Researcher: This site on purine nucleoside phosphorylase asks a nanobody to match both a helix that mixes charged side chains with small alanines and a strand with exposed backbone groups.

The target is: MLPAFAKWAGPSWPGVSAFCSERAGGVSQAPYAGMNLGIHVGDDPSAVAENRARLRTQLPADPCWLDQVHGTEVFDADASSEAQQSTLVNDSVSVWHPPRADAAITQTPGRVLAILTADCLPVVIVDEAATIIGAAHAGWRGLVGGVLESTLTRMAQATGASSSWKAWIGPAIGPQAFEVGADVRDAFLADDAGNDACFVPRLDVPGKWWADLPELAARRLRRAGVAQVELSGRCTVSEPSRYFSYRRDGTTGRIATLAWLNA

The starting binder is: QVQLVESGGGLVQPGGSLRLSCAASGSISAFDYVGWYRQAPGEQRESVASMSTSGYTHYADSVKGRFTISRDNAKNTVALQMNSLKPEDTAVYYCHAVTLVTRAMVVYWGQGTQVTVSS

Modelled complex:
């Protein structure tokens, strides 16, 4: 059985519900054991459907699942078009595709945003008054490419005002486990020389660094004007009983960060 | 070709009961989700009840405690028992089924059956 979602990592923000699921429970078999929520990773689609049905019992609505591509596109869940999400086969049958994006926003209470991960950062952003919420998938490419800034820009445009923002960074690959090469490090240093503090050289492996991806994201959020940035402090690699990790296991499942404005 | 056919609609007084049934031309156990939607005139189609293959159910808040979804895999049917009906329940009721595939969902709809609750 699934653990109660009150035990899952999440911020304690008035007017907001957000949490990151765990791998325990569900019906998926190795290498996706157990609560795999990703349909794009090679698992049995019926196992994912069952896992999602179990998750749904704890949510106010069906999640707005995305087709994440490590880009910077932001989906407005309030302005979604049926033409973007479905293809009619005939009057009785349609095929529904998740929108291609790496972030989503909504001002609608009870509308559930969802970010699938297995090491990449899930980031939840809300204004202080809890009138708009955003969720973003930030792997290193999307992060350095500006997915978090794009999410904030779209949130500010939707509210028509400057806001005091809060952000929560969910379970992701930690600095003790995220080995990167020069291509990643150089990209972040070209963006901000101060990012050097987030990279520790591997003494016994030339040309490799340990990267603090959560702190790289926190620095970008602060630079973009987010006053409060909270980190879960959870590493997906070091907690294999709780989280799927691509870096640790290769072919594996996905956890989800789920977020919505309370009604 | 999968077809869903609803039956059991009709006119009923407030406080009454109806049982809707949906017959599938293929095996109903092959779908990942089955359920019922409804649409009142001038309104968008809304979810009423759904059930997963393992029997996890969801109900709209407006029908909780009054409606019960069930299925019979041997007869290939999905049913909706509707008790304590209210005028607000007046709508066309659609059976639906869903199969997940890689990166998409295939959604099947019935033709609908009218339920009218009036005194």
């Amino acid at each position: 059985m699934l653990p109660a979602f009150a035990k899952w990592a999440g911020p304690s923000w008035p007017g907001v519900s957000a949490f990151c699921s765990e791998r325990a429970g569900g019906v998926s078999q190795a290498p996706y054991a157990g609560m795999n929520l990703g349909i794009h990773v090679g698992d049995d689609p019926s196992a994912v459907a069952e896992n999602r049905a179990r998750l749904r019992t704890q949510l106010p609505a069906d999640p707005c699942w995305l087709d994440q591509v490590h880009g910077t596109e932001v989906f407005d869940a309030d302005a979604s078009s049926e033409a973007q999400q479905s293809t009619l086969v005939n009057d009785s049958v349609s095929v529904w595709h998740p929108p291609r994006a790496d972030a989503a926003i909504t001002q609608t209470p009870g509308r559930v945003l969802a970010i699938l991960t297995a090491d990449c950062l899930p980031v939840v952003i809300v204004d202080e008054a809890a009138t708009i919420i955003g969720a973003a998938h930030a792997g290193w490419r999307g992060l350095v490419g500006g997915v978090l800034e794009s999410t904030l820009t779209r949130m500010a445009q939707a509210t028509g005002a400057s806001s005091s923002w809060k952000a929560w960074i969910g379970p992701a690959i930690g600095p003790q486990a995220f080995e990167v090469g020069a291509d990643v490090r150089d990209a972040f240093l070209a963006d901000d020389a101060g990012n050097d503090a987030c990279f520790v050289p591997r003494l016994d492996v030339p040309g490799k660094w340990w990267a603090d991806l959560p702190e790289l994201a926190a620095r970008r959020l602060r630079r973009a004007g987010v006053a409060q940035v909270e980190l879960s402090g959870r590493c997906t690699v070091s907690e294999p009983s709780r989280y799927f990790s691509y870096r640790r296991d290769g072919t594996t499942g996905r956890i989800a960060t789920l977020a919505w404005l309370n009604a | 070709q999968v077809q869903l056919v609803e039956s059991g609609g009709g006119l009923v007084q407030p406080g009454g009961s109806l049982r809707l049934s949906c017959a599938a031309s293929g095996s109903i156990s092959a779908f990942d989700y089955v359920g019922w939607y409804r649409q009142a005139p001038g309104e968008q189609r809304e979810s009423v009840a759904s059930m997963s293959t393992s029997g996890y159910t969801h109900y709209a808040d407006s029908v909780k405690g009054r409606f019960t979804i069930s299925r019979d895999n041997a007869k290939n049917t999905v049913a909706l028992q509707m008790n304590s009906l209210k005028p607000e329940d007046t709508a066309v009721y659609y059976c639906h089924a869903v199969t997940l595939v890689t990166r998409a969902m295939v959604v099947y709809w019935g033709q609908g059956t009218q339920v009218t609750v009036s005194s």

Modeller: Every structure and binding change here is a computational prediction, not an observation. Numbering is sequential along each chain. The binder's CDR1 and CDR2 loops meet the helix, while CDR3 pairs with the strand. Each design alters the parent sequence, meaning the best binder so far.

Researcher: Binder Leu100 rests on target Ala49, while binder Arg103 touches target His40 and forms a salt bridge with Asp67. What does L100Y/R103Y do to the interaction?

Modeller: Nothing notable is predicted, so the parent sequence stays. Tyr100 spreads over target Ile39, Pro45, Ala49 and Arg52, and Tyr103 keeps only target His40. Wider packing may offset the lost bridge.

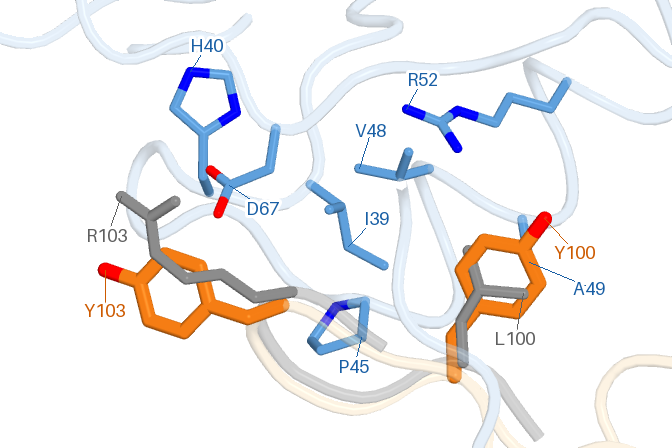
L100Y/R103Y, with old side chains gray, new ones orange, and target residues including His40, Ala49 and Asp67 blue. The close-ups each come from a single predicted structure, whose polar contacts are dashed; the text goes by what most predictions agree on, which may be fewer bonds.

Researcher: Binder Val107 makes a backbone hydrogen bond with target Ser94. Is V107I tolerated without loss of affinity?

Modeller: Yes, and predicted affinity even improves, making this the parent sequence. The same bond persists, so the contacts don't explain the gain.

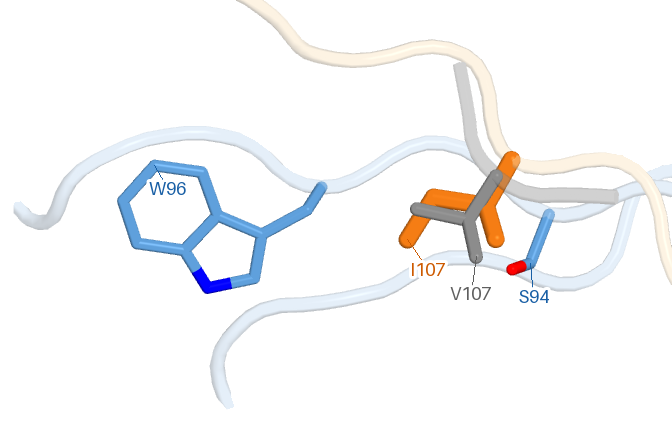
V107I beside target Ser94 and Trp96.

Researcher: Binder Asp32 hydrogen-bonds to target Ser46 and touches Ala49; binder Val101 grazes target Ile39 and Pro45. Would D32R/V101M bind any differently?

Modeller: Yes, far more weakly in the prediction, and it is dropped. Neither new residue can be placed reliably. Reversing the charge at 32 may be responsible, but that swap isn't isolated.

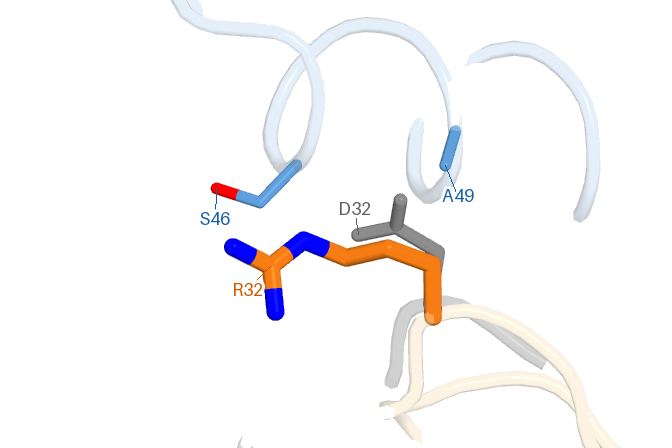
D32R beside target Ser46 and Ala49.

Researcher: Binder Ser52 lightly brushes target Glu50 and Ala53 in this parent sequence. What does S52T do?

Modeller: It loosens the modelled interaction, so the parent sequence stands. Thr52 hydrogen-bonds to target Glu50 and rests against it, which leaves the loss unexplained.

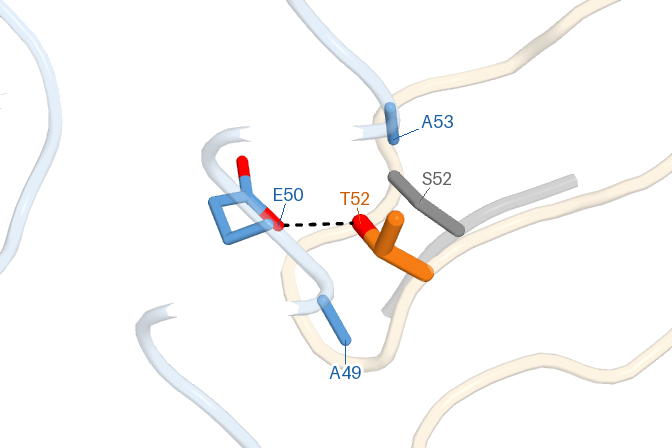
S52T near target Ala49, Glu50 and Ala53.

Researcher: Binder His58 leans on target Arg56, and binder Met105 lies against target Trp96, pairing with its backbone. Is H58N/M105K tolerated?

Modeller: Yes, computed affinity rises, and both swaps carry forward. Those contacts survive, while target Glu82 gains a salt bridge from binder Lys105 and a hydrogen bond from binder Tyr37. Lysine plausibly packs like methionine while adding a useful charge, though either swap could contribute.

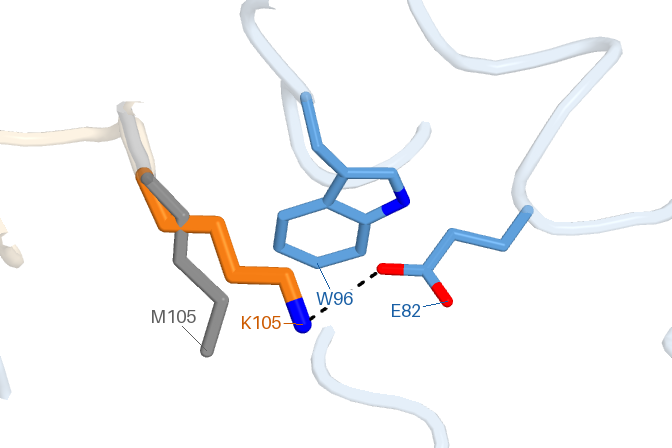
M105K with target Glu82 and Trp96.

Researcher: Binder Ser54 hydrogen-bonds to target Glu50. Would S54R change binding?

Modeller: Essentially no change is predicted, and the parent sequence stays. The arginine lies against target Val27 and Glu50 but near the target's own Arg54, so repulsion may cancel the added packing.

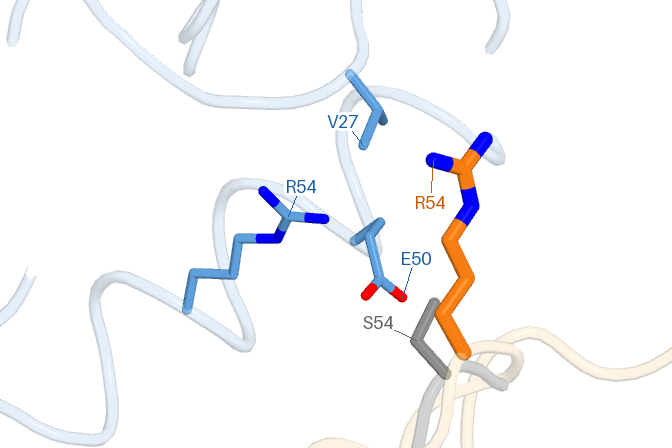
S54R near target Val27, Glu50 and Arg54.

Researcher: Both binder serines, 52 and 54, can hydrogen-bond to target Glu50. What does the combination S52T/S54R do?

Modeller: It tightens the predicted interaction and becomes the parent sequence. Thr52 keeps its bond, and binder Arg54 now bridges to target Asp44, hydrogen-bonds to Ser46 and covers Val27, Ala47 and Glu50. Neither swap helps alone, so threonine may steer the arginine toward a better charge partner.

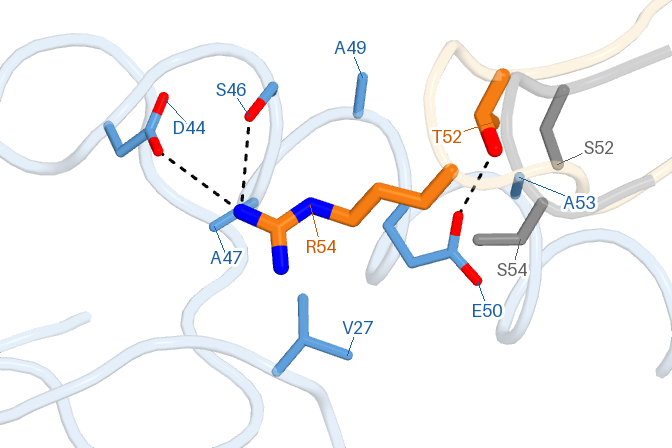
S52T/S54R with target Val27, Asp44, Ser46 and Glu50.

Researcher: Binder Arg103 sits against target Asp67 in a salt bridge. Is R103G tolerated without loss?

Modeller: No, predicted affinity falls, so arginine stays. Gly103 offers only a backbone hydrogen bond to target His97, probably too little to replace a side chain's contacts.

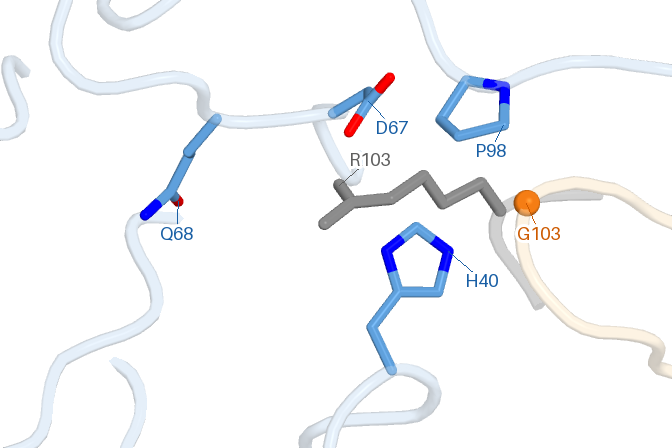
R103G near target His40, Asp67 and Pro98.

Researcher: Binder Asn58 bonds to the backbone of target Ala53 and touches Arg56; binder Val106 skims target Val93, Ser94 and Val95. Would N58Y/V106L bind differently?

Modeller: Yes, much weaker binding is predicted, and neither swap is kept. Tyr58 retains target Arg56 without the hydrogen bond, Leu106 meets target Val95, and binder Trp109 loses contacts with target Ser92 and Ser94. Disruption at either helix or strand could be responsible.

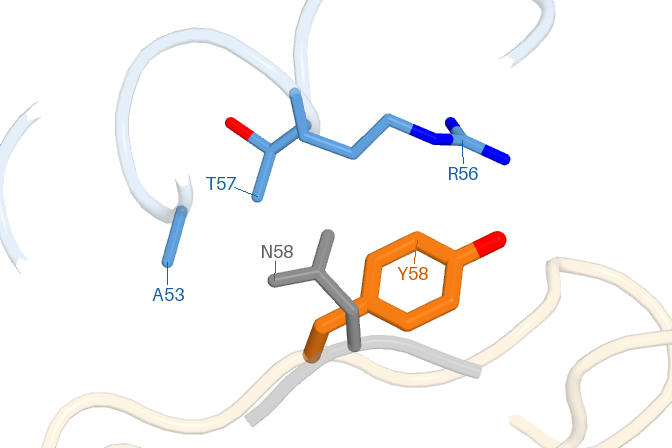
N58Y beside target Ala53, Arg56 and Thr57.

Researcher: Binder Arg54 has target Asp44 and Ser46 as polar partners. What does R54Y do?

Modeller: The modelled interaction holds, and the parent sequence is unchanged. Tyr54 covers target Val27, Ser46, Ala47 and Glu50, while binder Asp32 regains a hydrogen bond to target Ser46. Together these may compensate for the salt bridge.

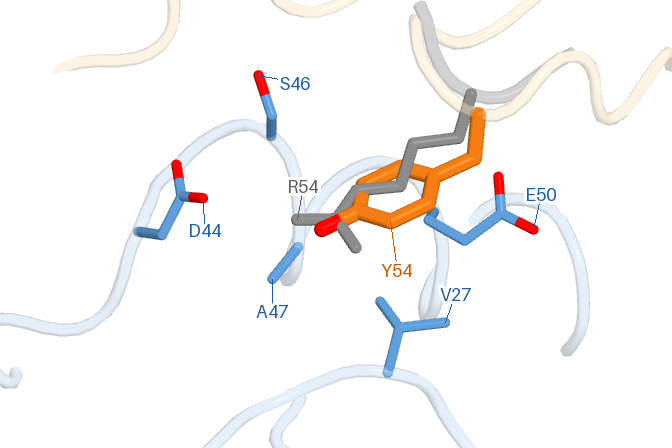
R54Y among target Val27, Asp44, Ser46 and Glu50.

Researcher: Binder Thr52 hydrogen-bonds to target Glu50, and binder Tyr108 rests on target Val93. Is T52Y/Y108I tolerated?

Modeller: No, computed affinity drops sharply, and the design is discarded. Tyr52 presses on target Ala49, Glu50 and Ala53 without the bond, while Ile108 hardly reaches the strand. Crowding at one position or lost packing at the other could explain it.

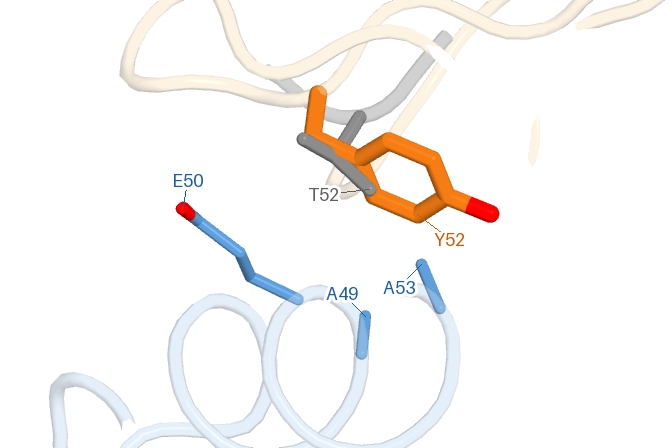
T52Y against target Ala49, Glu50 and Ala53.

Researcher: Binder Arg103 pairs with target Asp67, and binder Ala104 only grazes target Val95 through Pro98. Would R103N/A104I bind differently?

Modeller: Essentially no differently, by prediction, so the parent sequence remains. Asn103 hydrogen-bonds to target Asp67 and touches Pro98, while Ile104 meets target His97. A neutral partner for the aspartate seems sufficient in this pairing.

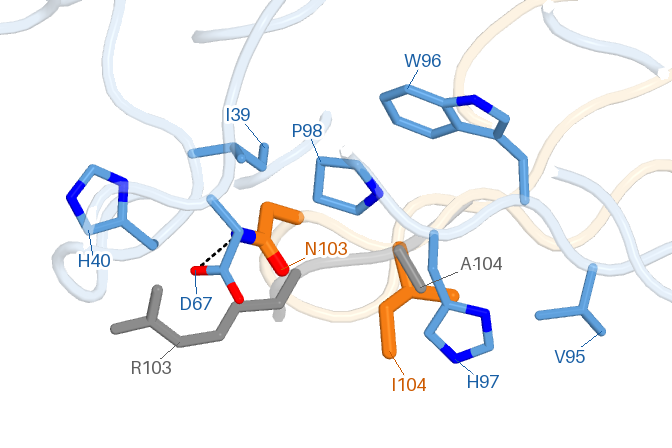
R103N/A104I near target Asp67, His97 and Pro98.

Researcher: Binder Leu100 contacts target Ile39 and Ala49, and binder Val101 just reaches that isoleucine. What does L100Y/V101Y do?

Modeller: It greatly loosens the predicted interaction and is dropped. The tyrosines make much the same contacts, though binder Asn58 leaves target Arg56. The cause is unclear, but L100Y also appears in a neutral design, so suspicion falls on Tyr101 or the adjacent bulky rings.

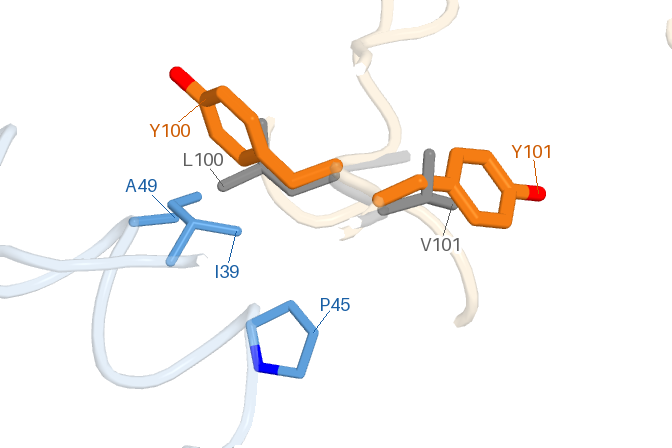
L100Y/V101Y beside target Ile39, Pro45 and Ala49.

Researcher: Binder Gly55 brushes target Glu50, while binder Asn58 holds target Ala53 and Arg56. Is G55Y/N58T tolerated?

Modeller: No, modelled affinity is lost, and the parent sequence stands. Tyr55 finds no stable partner, and Thr58 scarcely reaches target Ala53. Losing asparagine's contacts or glycine's backbone freedom may be the cost.

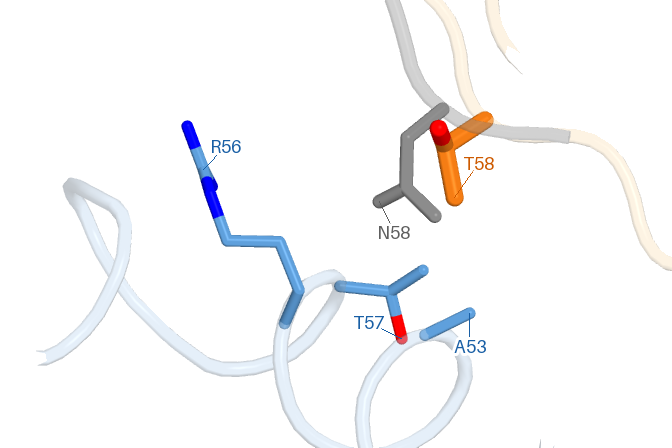
N58T near target Ala53, Arg56 and Thr57.

Researcher: Binder Arg54 engages the target patch around Asp44, and binder Ile107 pairs with the backbone of target Ser94. Would R54F/I107L bind differently?

Modeller: Yes, weaker binding is expected, so it is set aside. Phe54 packs as tyrosine does, and Leu107 keeps the backbone bond, but binder Trp109 loses strand contacts. Since tyrosine is tolerated at 54, leucine's weaker preference for strands is a plausible, unproven cause.

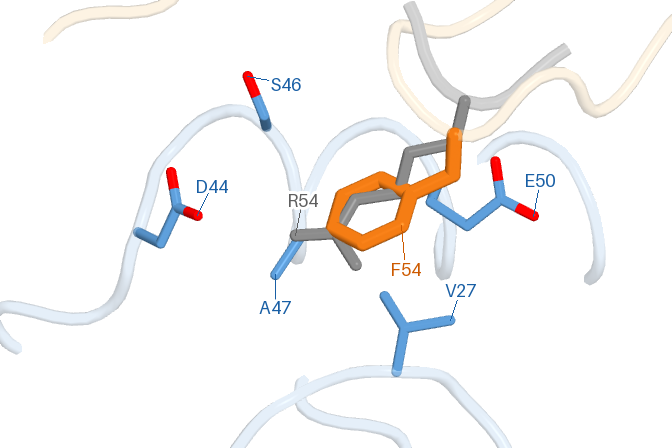
R54F among target Val27, Asp44, Ala47 and Glu50.

Researcher: Binder Thr99 has no lasting target contact, and binder Ala104 skims target Val95 through Pro98. What does T99N/A104G do?

Modeller: It tightens the computed interaction, and both swaps are kept. Asn99 also lacks a stable partner, and Gly104 only brushes target Trp96 and Pro98. Elsewhere, binder Leu100 gains packing with target Val48, and binder Thr52 with target Glu50. The benefit may be indirect, through the loop settling differently.

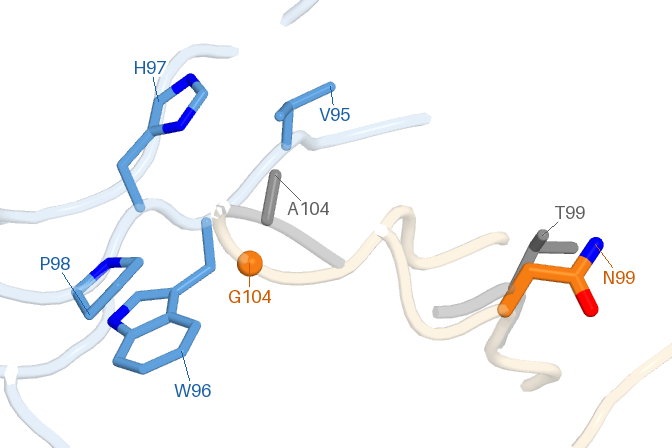
T99N/A104G with target Val95, Trp96, His97 and Pro98.

Researcher: Which design is best overall?

Modeller: The one carrying S52T/S54R/H58N/T99N/A104G/M105K/V107I. It is predicted to bind far better than the start, with a confidently modelled interface.

Its sequence is: QVQLVESGGGLVQPGGSLRLSCAASGSISAFDYVGWYRQAPGEQRESVASMTTRGYTNYADSVKGRFTISRDNAKNTVALQMNSLKPEDTAVYYCHAVNLVTRGKVIYWGQGTQVTVSS

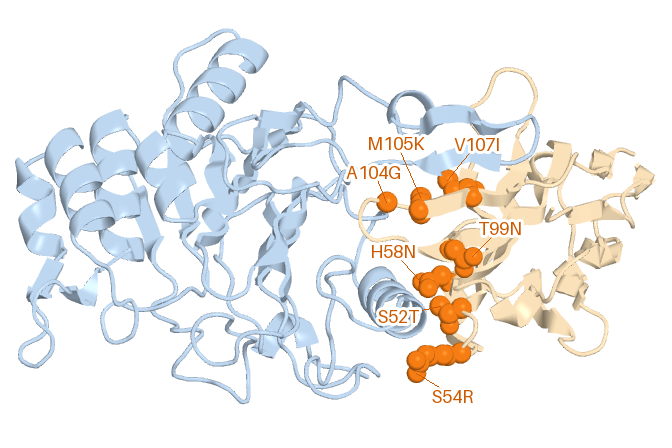
The final complex, with the target pale blue, the binder pale orange, and side chains that differ from the start as orange spheres.

Researcher: What does this target want from a binder?

Modeller: Along the helix, the predictions favor compact polar binder residues: Asp32 for target Ser46, Thr52 for target Glu50, and Asn58 for the backbone of target Ala53. Thr52 is favored together with binder Arg54, which reaches target Asp44, although tyrosine at 54 does about as well. Binder Leu100 supplies hydrophobic packing, and position 103 prefers a side chain that reaches target Asp67 or His40.

Along the strand, they favor backbone pairing through binder Lys105, Ile107 and Trp109, with the lysine also meeting target Glu82 and binder Tyr108 covering target Val93. Binder Asn99 and Gly104 help as a pair.

They disfavor glycine at binder 103 and designs with arginine at 32 or tyrosine at 52, 55, 58 or 101, though all but the glycine warning come from paired swaps.